Biochemist: The target is a bacterial transcriptional regulator.

Its sequence: MFANPVPGRTTADTEGDVVVLLIGMRINHFWAAHHWLPVLLAMPRMLRELGKAPERGLLGHVLLTAGPRTYYVVQYWESKEKLYAYAQAPDMFHRRAWAIINRKEKAGKARQHVGLWHETYVVPEGSYESIYADMPAFGLAAAHGQVPLERRGRTGKDRFAHRSAKAKVAEEAK

The starting minibinder: RRRRRDLSASVSVREYKFKKDGKNKTRFVFIFKIREKGKSATVIVIVDDDDDDEEYLLLRQLSYYLSLLN

Structural biologist: All the structures and binding effects here are computational predictions, not measurements.

Biochemist: In the first trial, the binder's helix residue Leu66 rests against the target's Phe30. How would it fare with L66Q?

Structural biologist: Much worse than the starting design, by prediction. Gln66 only grazes Phe30, and the binder's Glu36 loses its contact with the target's His29. A polar amide is probably a poor substitute for leucine against an aromatic ring.

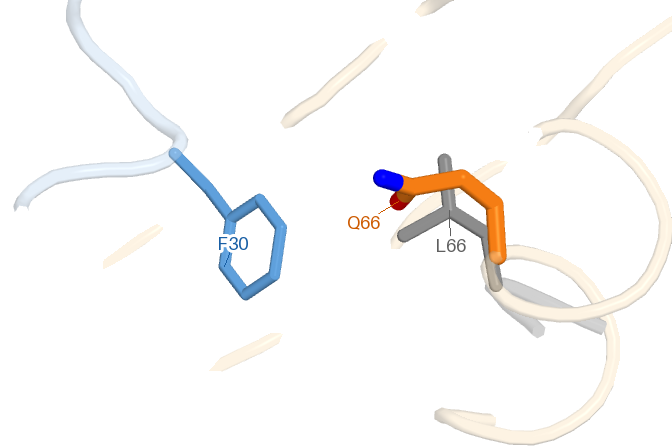
L66Q beside the target's Phe30, with the old side chain gray, the new one orange and the target blue. The close-ups each come from a single predicted structure, whose polar contacts are dashed; the description keeps to bonds found in a majority of the models.

Biochemist: The binder's Ile34, on its second strand, also touches Phe30, while its helix residue Leu58 sits among the target's Leu40, Pro44, Leu63 and Tyr71. Is it improved by I34A with L58K?

Structural biologist: It appears not; predicted binding worsens sharply, and no reliable pose emerges. Shrinking one hydrophobic side chain and putting a charge into a greasy pocket could both be costly, but their effects can't be separated.

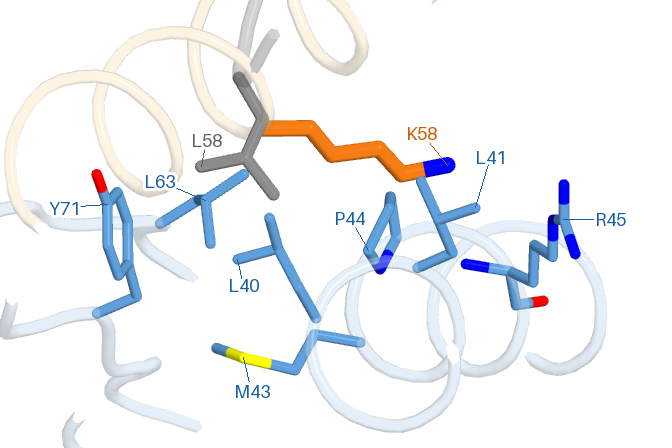
L58K, laid onto the earlier pose, near the target's Leu40, Pro44, Leu63 and Tyr71.

Biochemist: On the binder's helix, Glu55 touches the target's Leu41 and Pro44 and pairs with Arg45. The binder's Tyr65 lies along the target's Thr65, Gly67 and Pro68, hydrogen-bonding to Thr65 and the Gly67 backbone. Is it true that E55D with Y65Q would leave binding unaffected?

Structural biologist: No, computed binding drops steeply. Asp55 leaves Leu41 but forms salt bridges with the target's Arg45 and Arg48. Gln65 keeps only Gly67 and Pro68, without the hydrogen bonds. I suspect extra charge pairing can't make up for the lost ring and packing.

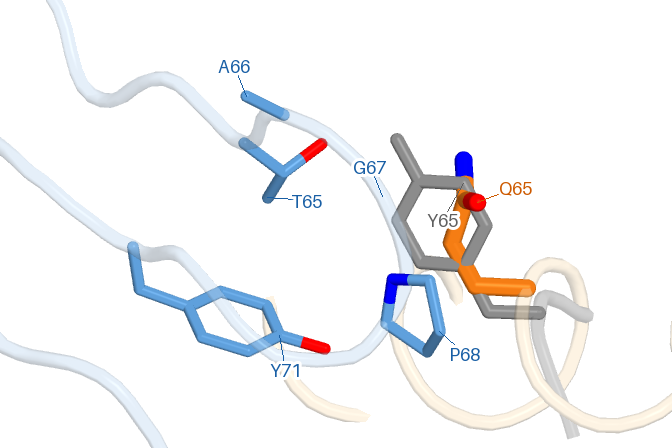
Y65Q near the target's Thr65, Gly67, Pro68 and Tyr71.

Biochemist: The binder's Glu54, early in the helix, hydrogen-bonds to the target's His61 and touches Leu63. Would E54D, together with E55L next door, hurt its grip?

Structural biologist: Yes, it is predicted to weaken binding. Asp54 keeps that hydrogen bond, but Leu55 touches only the target's Pro44, and the binder's Leu59 comes away from the target's Leu41. The shorter acid or the branched leucine may seat the helix less well.

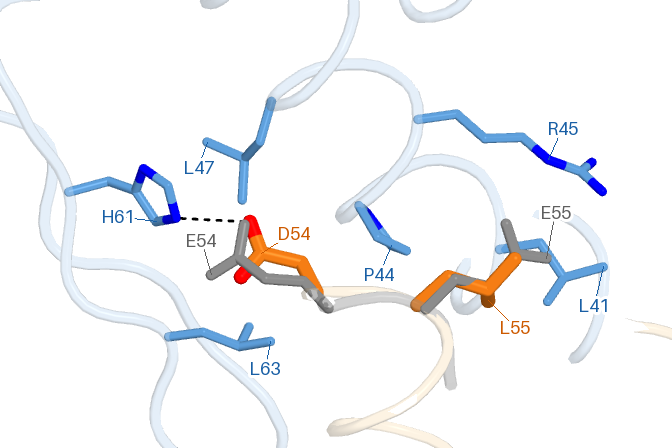
E54D and E55L near the target's Leu41, Pro44, Arg45 and His61.

Biochemist: On the binder's second strand, Glu36 hydrogen-bonds to the backbone of the target's Phe30 and Trp31 and forms a salt bridge with Arg69. Would E36L with E54M make the binder better?

Structural biologist: Probably not; it looks far worse, with no dependable pose. Neither replacement can reproduce a carboxylate's polar interactions, so the binder may lose anchors on both strand and helix.

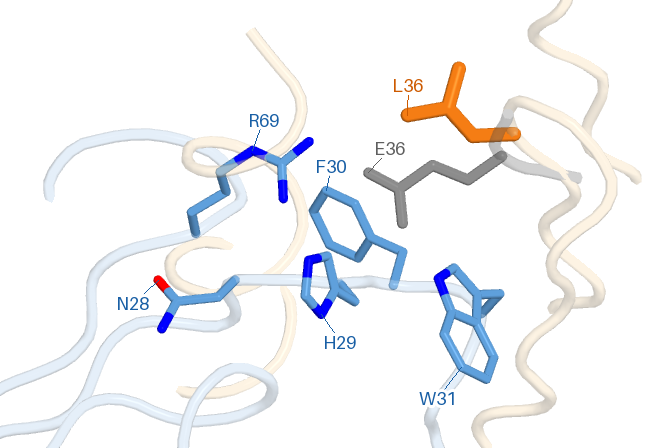
E36L, laid onto the earlier pose, near the target's Phe30, Trp31 and Arg69.

Biochemist: Ser40, on the binder's third strand, just brushes the target's Trp31. Could S40A give a tighter hold?

Structural biologist: No, the modelled hold stays similar. Alanine is equally peripheral, so the hydroxyl seems to contribute little. The starting design remains the best design so far.

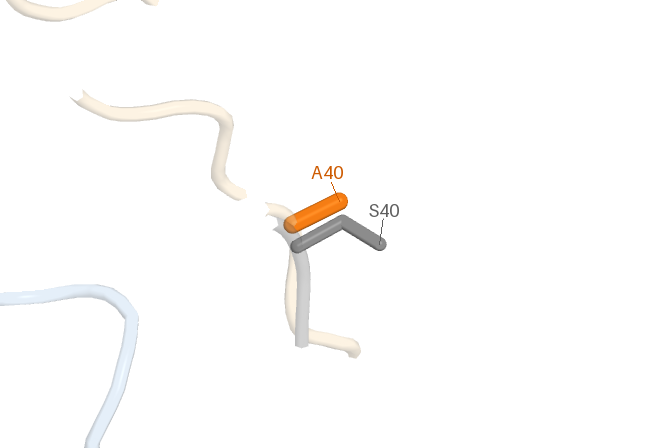
S40A, with no target residue close enough to be drawn.

Biochemist: The binder's Leu57 touches the target's Phe2, and Leu58 occupies the pocket by the target's Leu40 and Leu63. How would it fare with L57K and L58A?

Structural biologist: Likely far worse than the best design so far, and its placement becomes uncertain. Alanine would leave that pocket largely empty, although lysine beside Phe2 may share the blame.

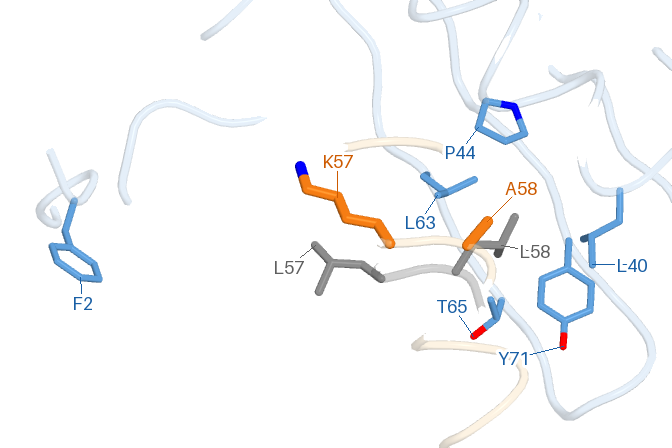
L57K and L58A near the target's Phe2, Leu40, Pro44 and Leu63.

Biochemist: Ile46, on the binder's third strand, makes no lasting target contact, while Leu62 on its helix meets the target's Trp36. Is it improved by I46S with L62I?

Structural biologist: It appears so in the predictions, and both mutations are carried forward. Ser46 skims the target's Arg45, and Ile62 reaches Tyr71 as well as Trp36. The binder's Phe32 and Ile34 gain contacts with the target's Leu37 and Trp31, respectively, though some contacts elsewhere lapse. The interface may settle more snugly, but neither mutation can claim sole credit.

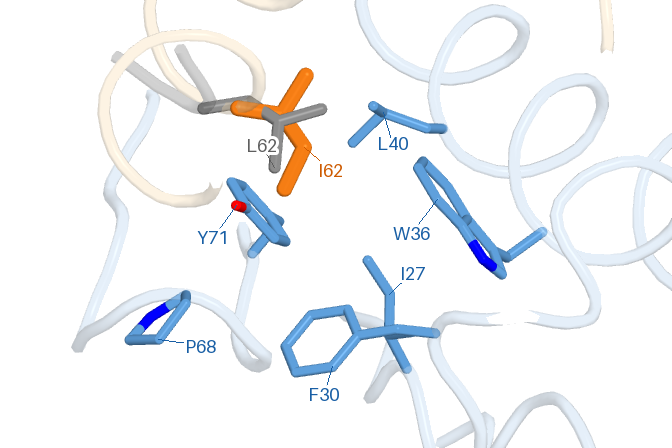
L62I near the target's Trp36, Leu40 and Tyr71.

Biochemist: On the binder's third strand, Val43 now touches the target's Ala33, His34 and Leu37, and Val45 touches Leu37 and Leu41. Is it true that V43A with V45F would leave binding unaffected?

Structural biologist: No, predicted binding falls a long way. Ala43 retains only Ala33, and Phe45 only Leu41. Both lose Leu37, which suggests that the paired valines fit this target helix better than one small and one bulky side chain.

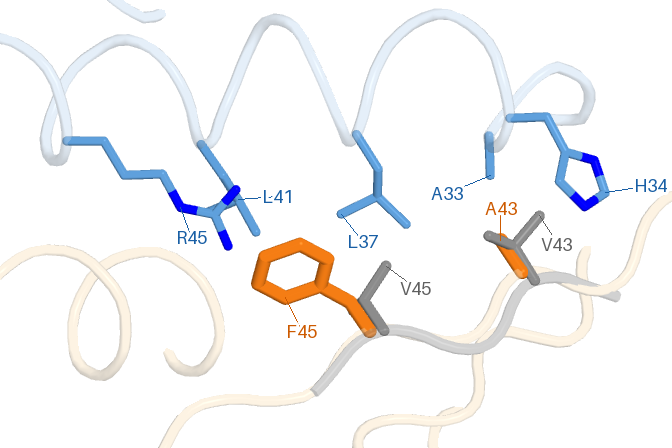
V43A and V45F near the target's Ala33, His34, Leu37 and Leu41.

Biochemist: The binder's loop residue Asp52 has no persistent partner on the target. Would D52E hurt its grip?

Structural biologist: No, binding is expected to hold steady. Glu52 finds no regular partner either, so a longer acid seems to offer nothing here. Aspartate stays.

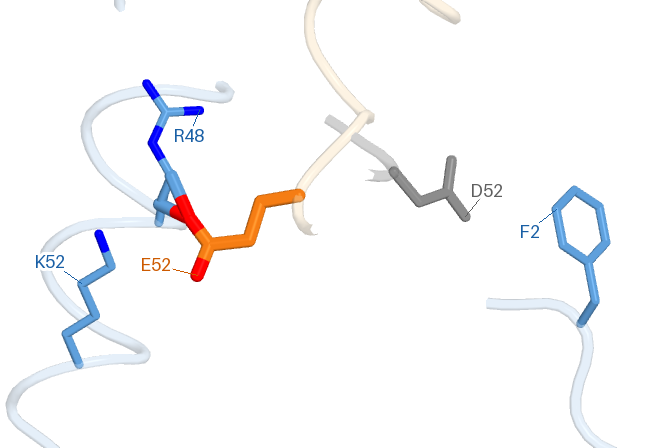
D52E near the target's Phe2, Arg48 and Lys52.

Biochemist: The binder's Glu54 still bonds to the target's His61, and Leu58 still fills the hydrophobic pocket. Would E54I with L58M make it better?

Structural biologist: Probably not; it looks much worse, and no convincing pose is found. Isoleucine can't make that hydrogen bond, and flexible methionine may fill the pocket less well despite being hydrophobic. Either could be responsible.

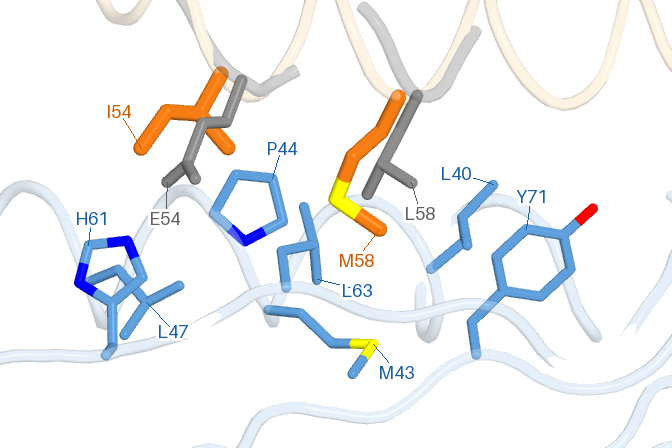
E54I and L58M near the target's Leu40, Pro44, His61 and Leu63.

Biochemist: The binder's Glu36 grips the target's Phe30–Trp31 loop and Arg69. Its Lys39 lies on the target's Trp31, close to the like-charged Lys109. Could E36P with K39R tighten the hold?

Structural biologist: No, the computed hold is far looser. Pro36 touches Trp31 but loses the hydrogen bonds and salt bridge, and Arg39 finds no stable contact. The binder's Ile34 also leaves Phe30. Losing the carboxylate is a plausible cause, and proline may distort the strand too.

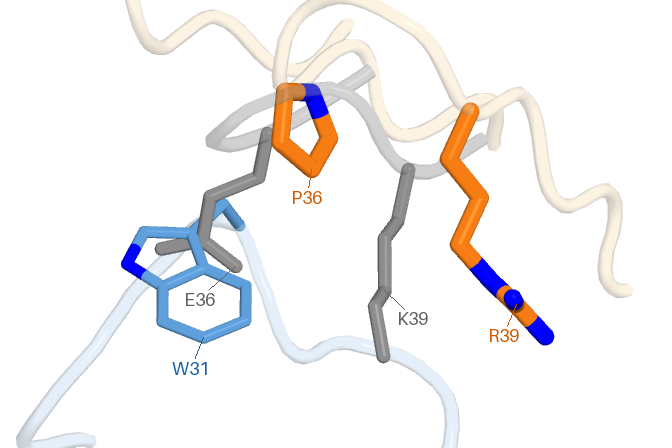
E36P and K39R near the target's Trp31, with the old binder laid onto the new pose.

Biochemist: Leu7, on the binder's first strand, leans on the target's Phe30. How would it fare with L7F?

Structural biologist: Likely better than the best design so far, so Phe7 is kept. It has the same partner, and the gain can be assigned to this single mutation. Presumably the broader aromatic surface covers Phe30 more fully.

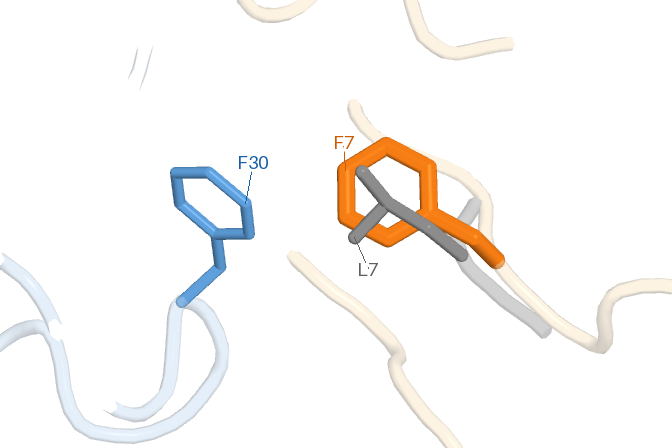
L7F beside the target's Phe30.

Biochemist: In the binder's loop, Asp51 now grazes the target's Arg48, and Asp52 rests against it. Is the binder improved by D51T with D52E?

Structural biologist: It appears not; predicted binding is about the same, and neither is kept. Thr51 has no lasting contact, Glu52 hydrogen-bonds to the backbone of the target's Met1, and the binder's Asp53 pairs with Arg48. This acidic loop seems able to trade partners at little cost.

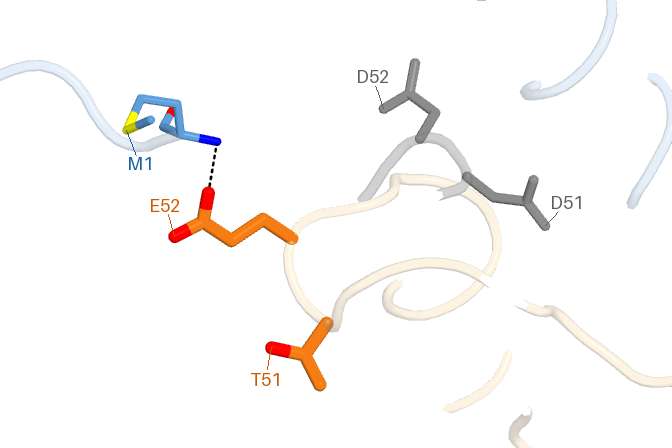
D51T and D52E near the target's Met1, with the old binder laid onto the new pose.

Biochemist: The binder's Tyr65 hydrogen-bonds to the target's Thr65 and Gly67, and its ring also touches Pro68 and Tyr71. Is it true that Y65F, paired with D51T at the edge of the target's Arg48, would leave binding unaffected?

Structural biologist: Yes, essentially unaffected in the model, and neither is adopted. Thr51 again has no regular partner. Phe65 gives up the hydrogen bonds but preserves the packing, suggesting that the ring matters more than the hydroxyl.

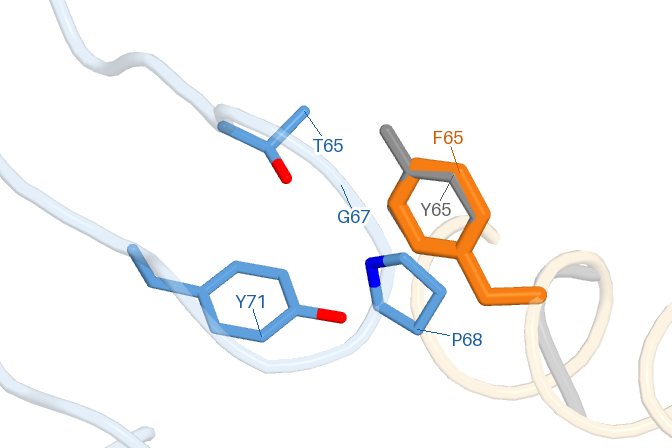
Y65F near the target's Thr65, Gly67, Pro68 and Tyr71.

Biochemist: The binder's Arg14, on its first strand, has no consistent target contact. Its Glu55 touches the target's Pro44 and forms salt bridges with Arg45 and Arg48. Would R14K with E55A hurt its grip?

Structural biologist: No, it is predicted to improve it, and both are carried forward. Lys14 has no regular partner, and Ala55 touches just Pro44. The target's Arg45 now pairs with the binder's Asp52 and makes a backbone hydrogen bond with its Ser46. A small residue may let the arginine find those partners, though R14K could contribute indirectly.

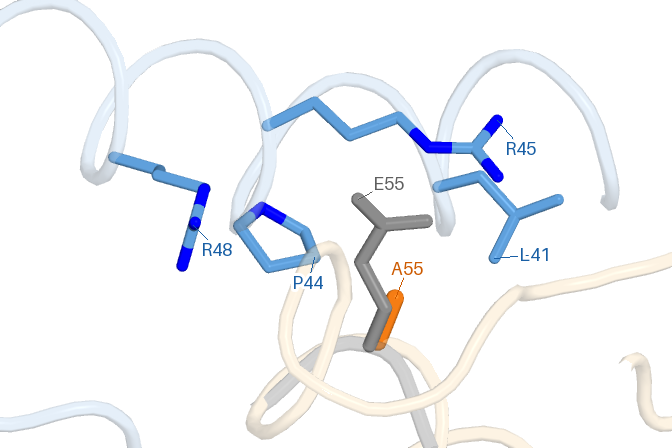
E55A near the target's Leu41, Pro44, Arg45 and Arg48.

Biochemist: With the binder's Ala55 on the target's Pro44, and its Tyr65 along the target's Thr65 and Gly67, would A55I with Y65H make it better?

Structural biologist: Probably not; it looks far worse. Ile55 still touches only Pro44, while the binder's Ser46 and Asp52 lose their bonds to the target's Arg45. His65 loses the hydrogen bonds and all contact with Thr65. Since phenylalanine managed without those hydrogen bonds, I suspect the smaller, more polar ring, the bulk at binder position 55, or both.

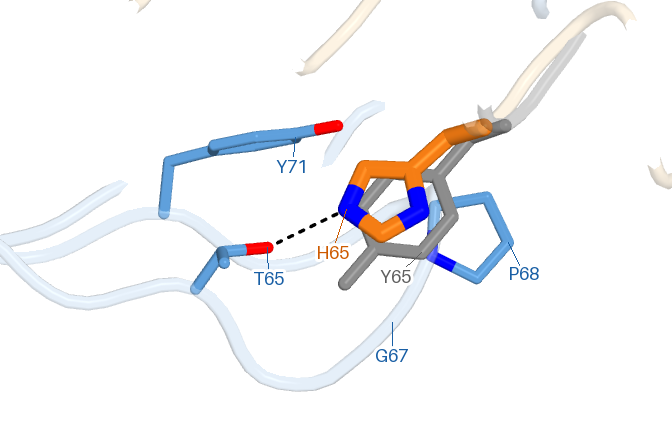
Y65H near the target's Thr65, Gly67, Pro68 and Tyr71.

Biochemist: The binder's Glu54 bonds to the target's His61, and its Leu58 touches the target's Leu40, Pro44 and Leu63. Could E54V with L58F give a tighter hold?

Structural biologist: No, a much looser one is predicted. Val54 touches Pro44 and Leu63 but loses His61. Phe58 keeps leucine's partners, so the contacts don't show whether it crowds the pocket. The missing hydrogen bond may matter, though it can't explain the earlier decline with Asp54, which retained it.

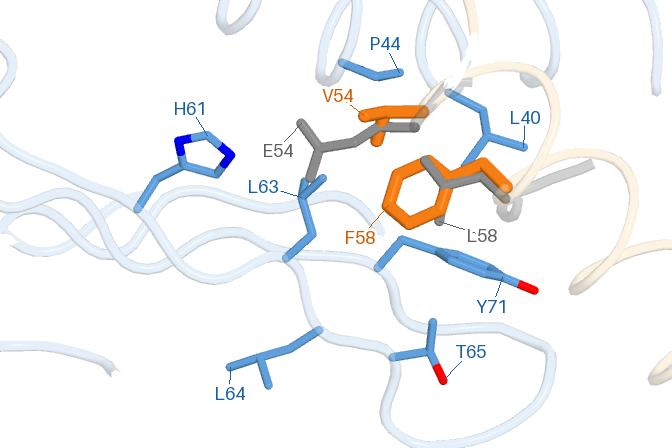
E54V and L58F near the target's Leu40, Pro44, His61 and Leu63.

Biochemist: Which design is best overall?

Structural biologist: The one carrying L7F, R14K, I46S, E55A and L62I. It is predicted to bind far better than the start, with a confidently modelled interface.

Its sequence: RRRRRDFSASVSVKEYKFKKDGKNKTRFVFIFKIREKGKSATVIVSVDDDDDDEAYLLLRQISYYLSLLN

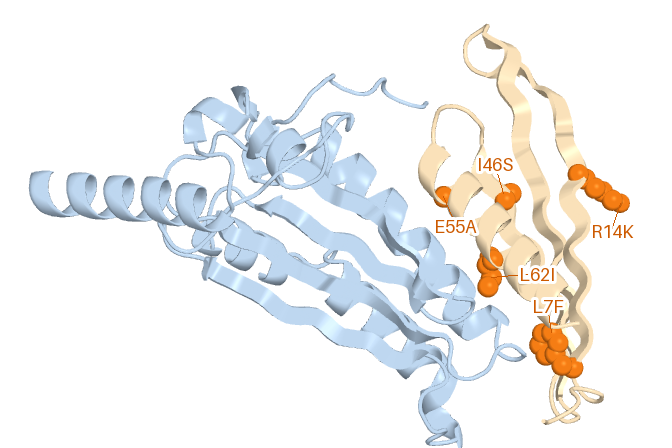
The final complex, with the target pale blue, the binder pale orange and the side chains that differ from the start as orange spheres.

Biochemist: What does this target want from a binder?

Structural biologist: The predictions favor hydrophobic side chains that fit closely. Around the target's Phe30, that means the binder's Phe7, Ile34 and Leu66. Along the target's helical surface, it means the binder's Val43 and Val45 on Leu37, Leu58 between Leu40, Pro44 and Leu63, and Ile62 against Trp36 and Tyr71. Binder position 65 suits tyrosine or phenylalanine beside the target's Gly67 and Pro68.

They also favor keeping the binder's Glu36 for the target's loop backbone and Arg69, and its Glu54 for the target's His61. Alanine suits binder position 55, with nearby loop acids meeting the target's Arg45 and Arg48.

The predictions argue against polar replacements at binder positions 65 and 66, branched bulk at 55, and replacing Glu36, Glu54 or Leu58. Apart from the single mutations at 7 and 66, these preferences rest on paired mutations or modelled contacts, so each residue's share remains an inference.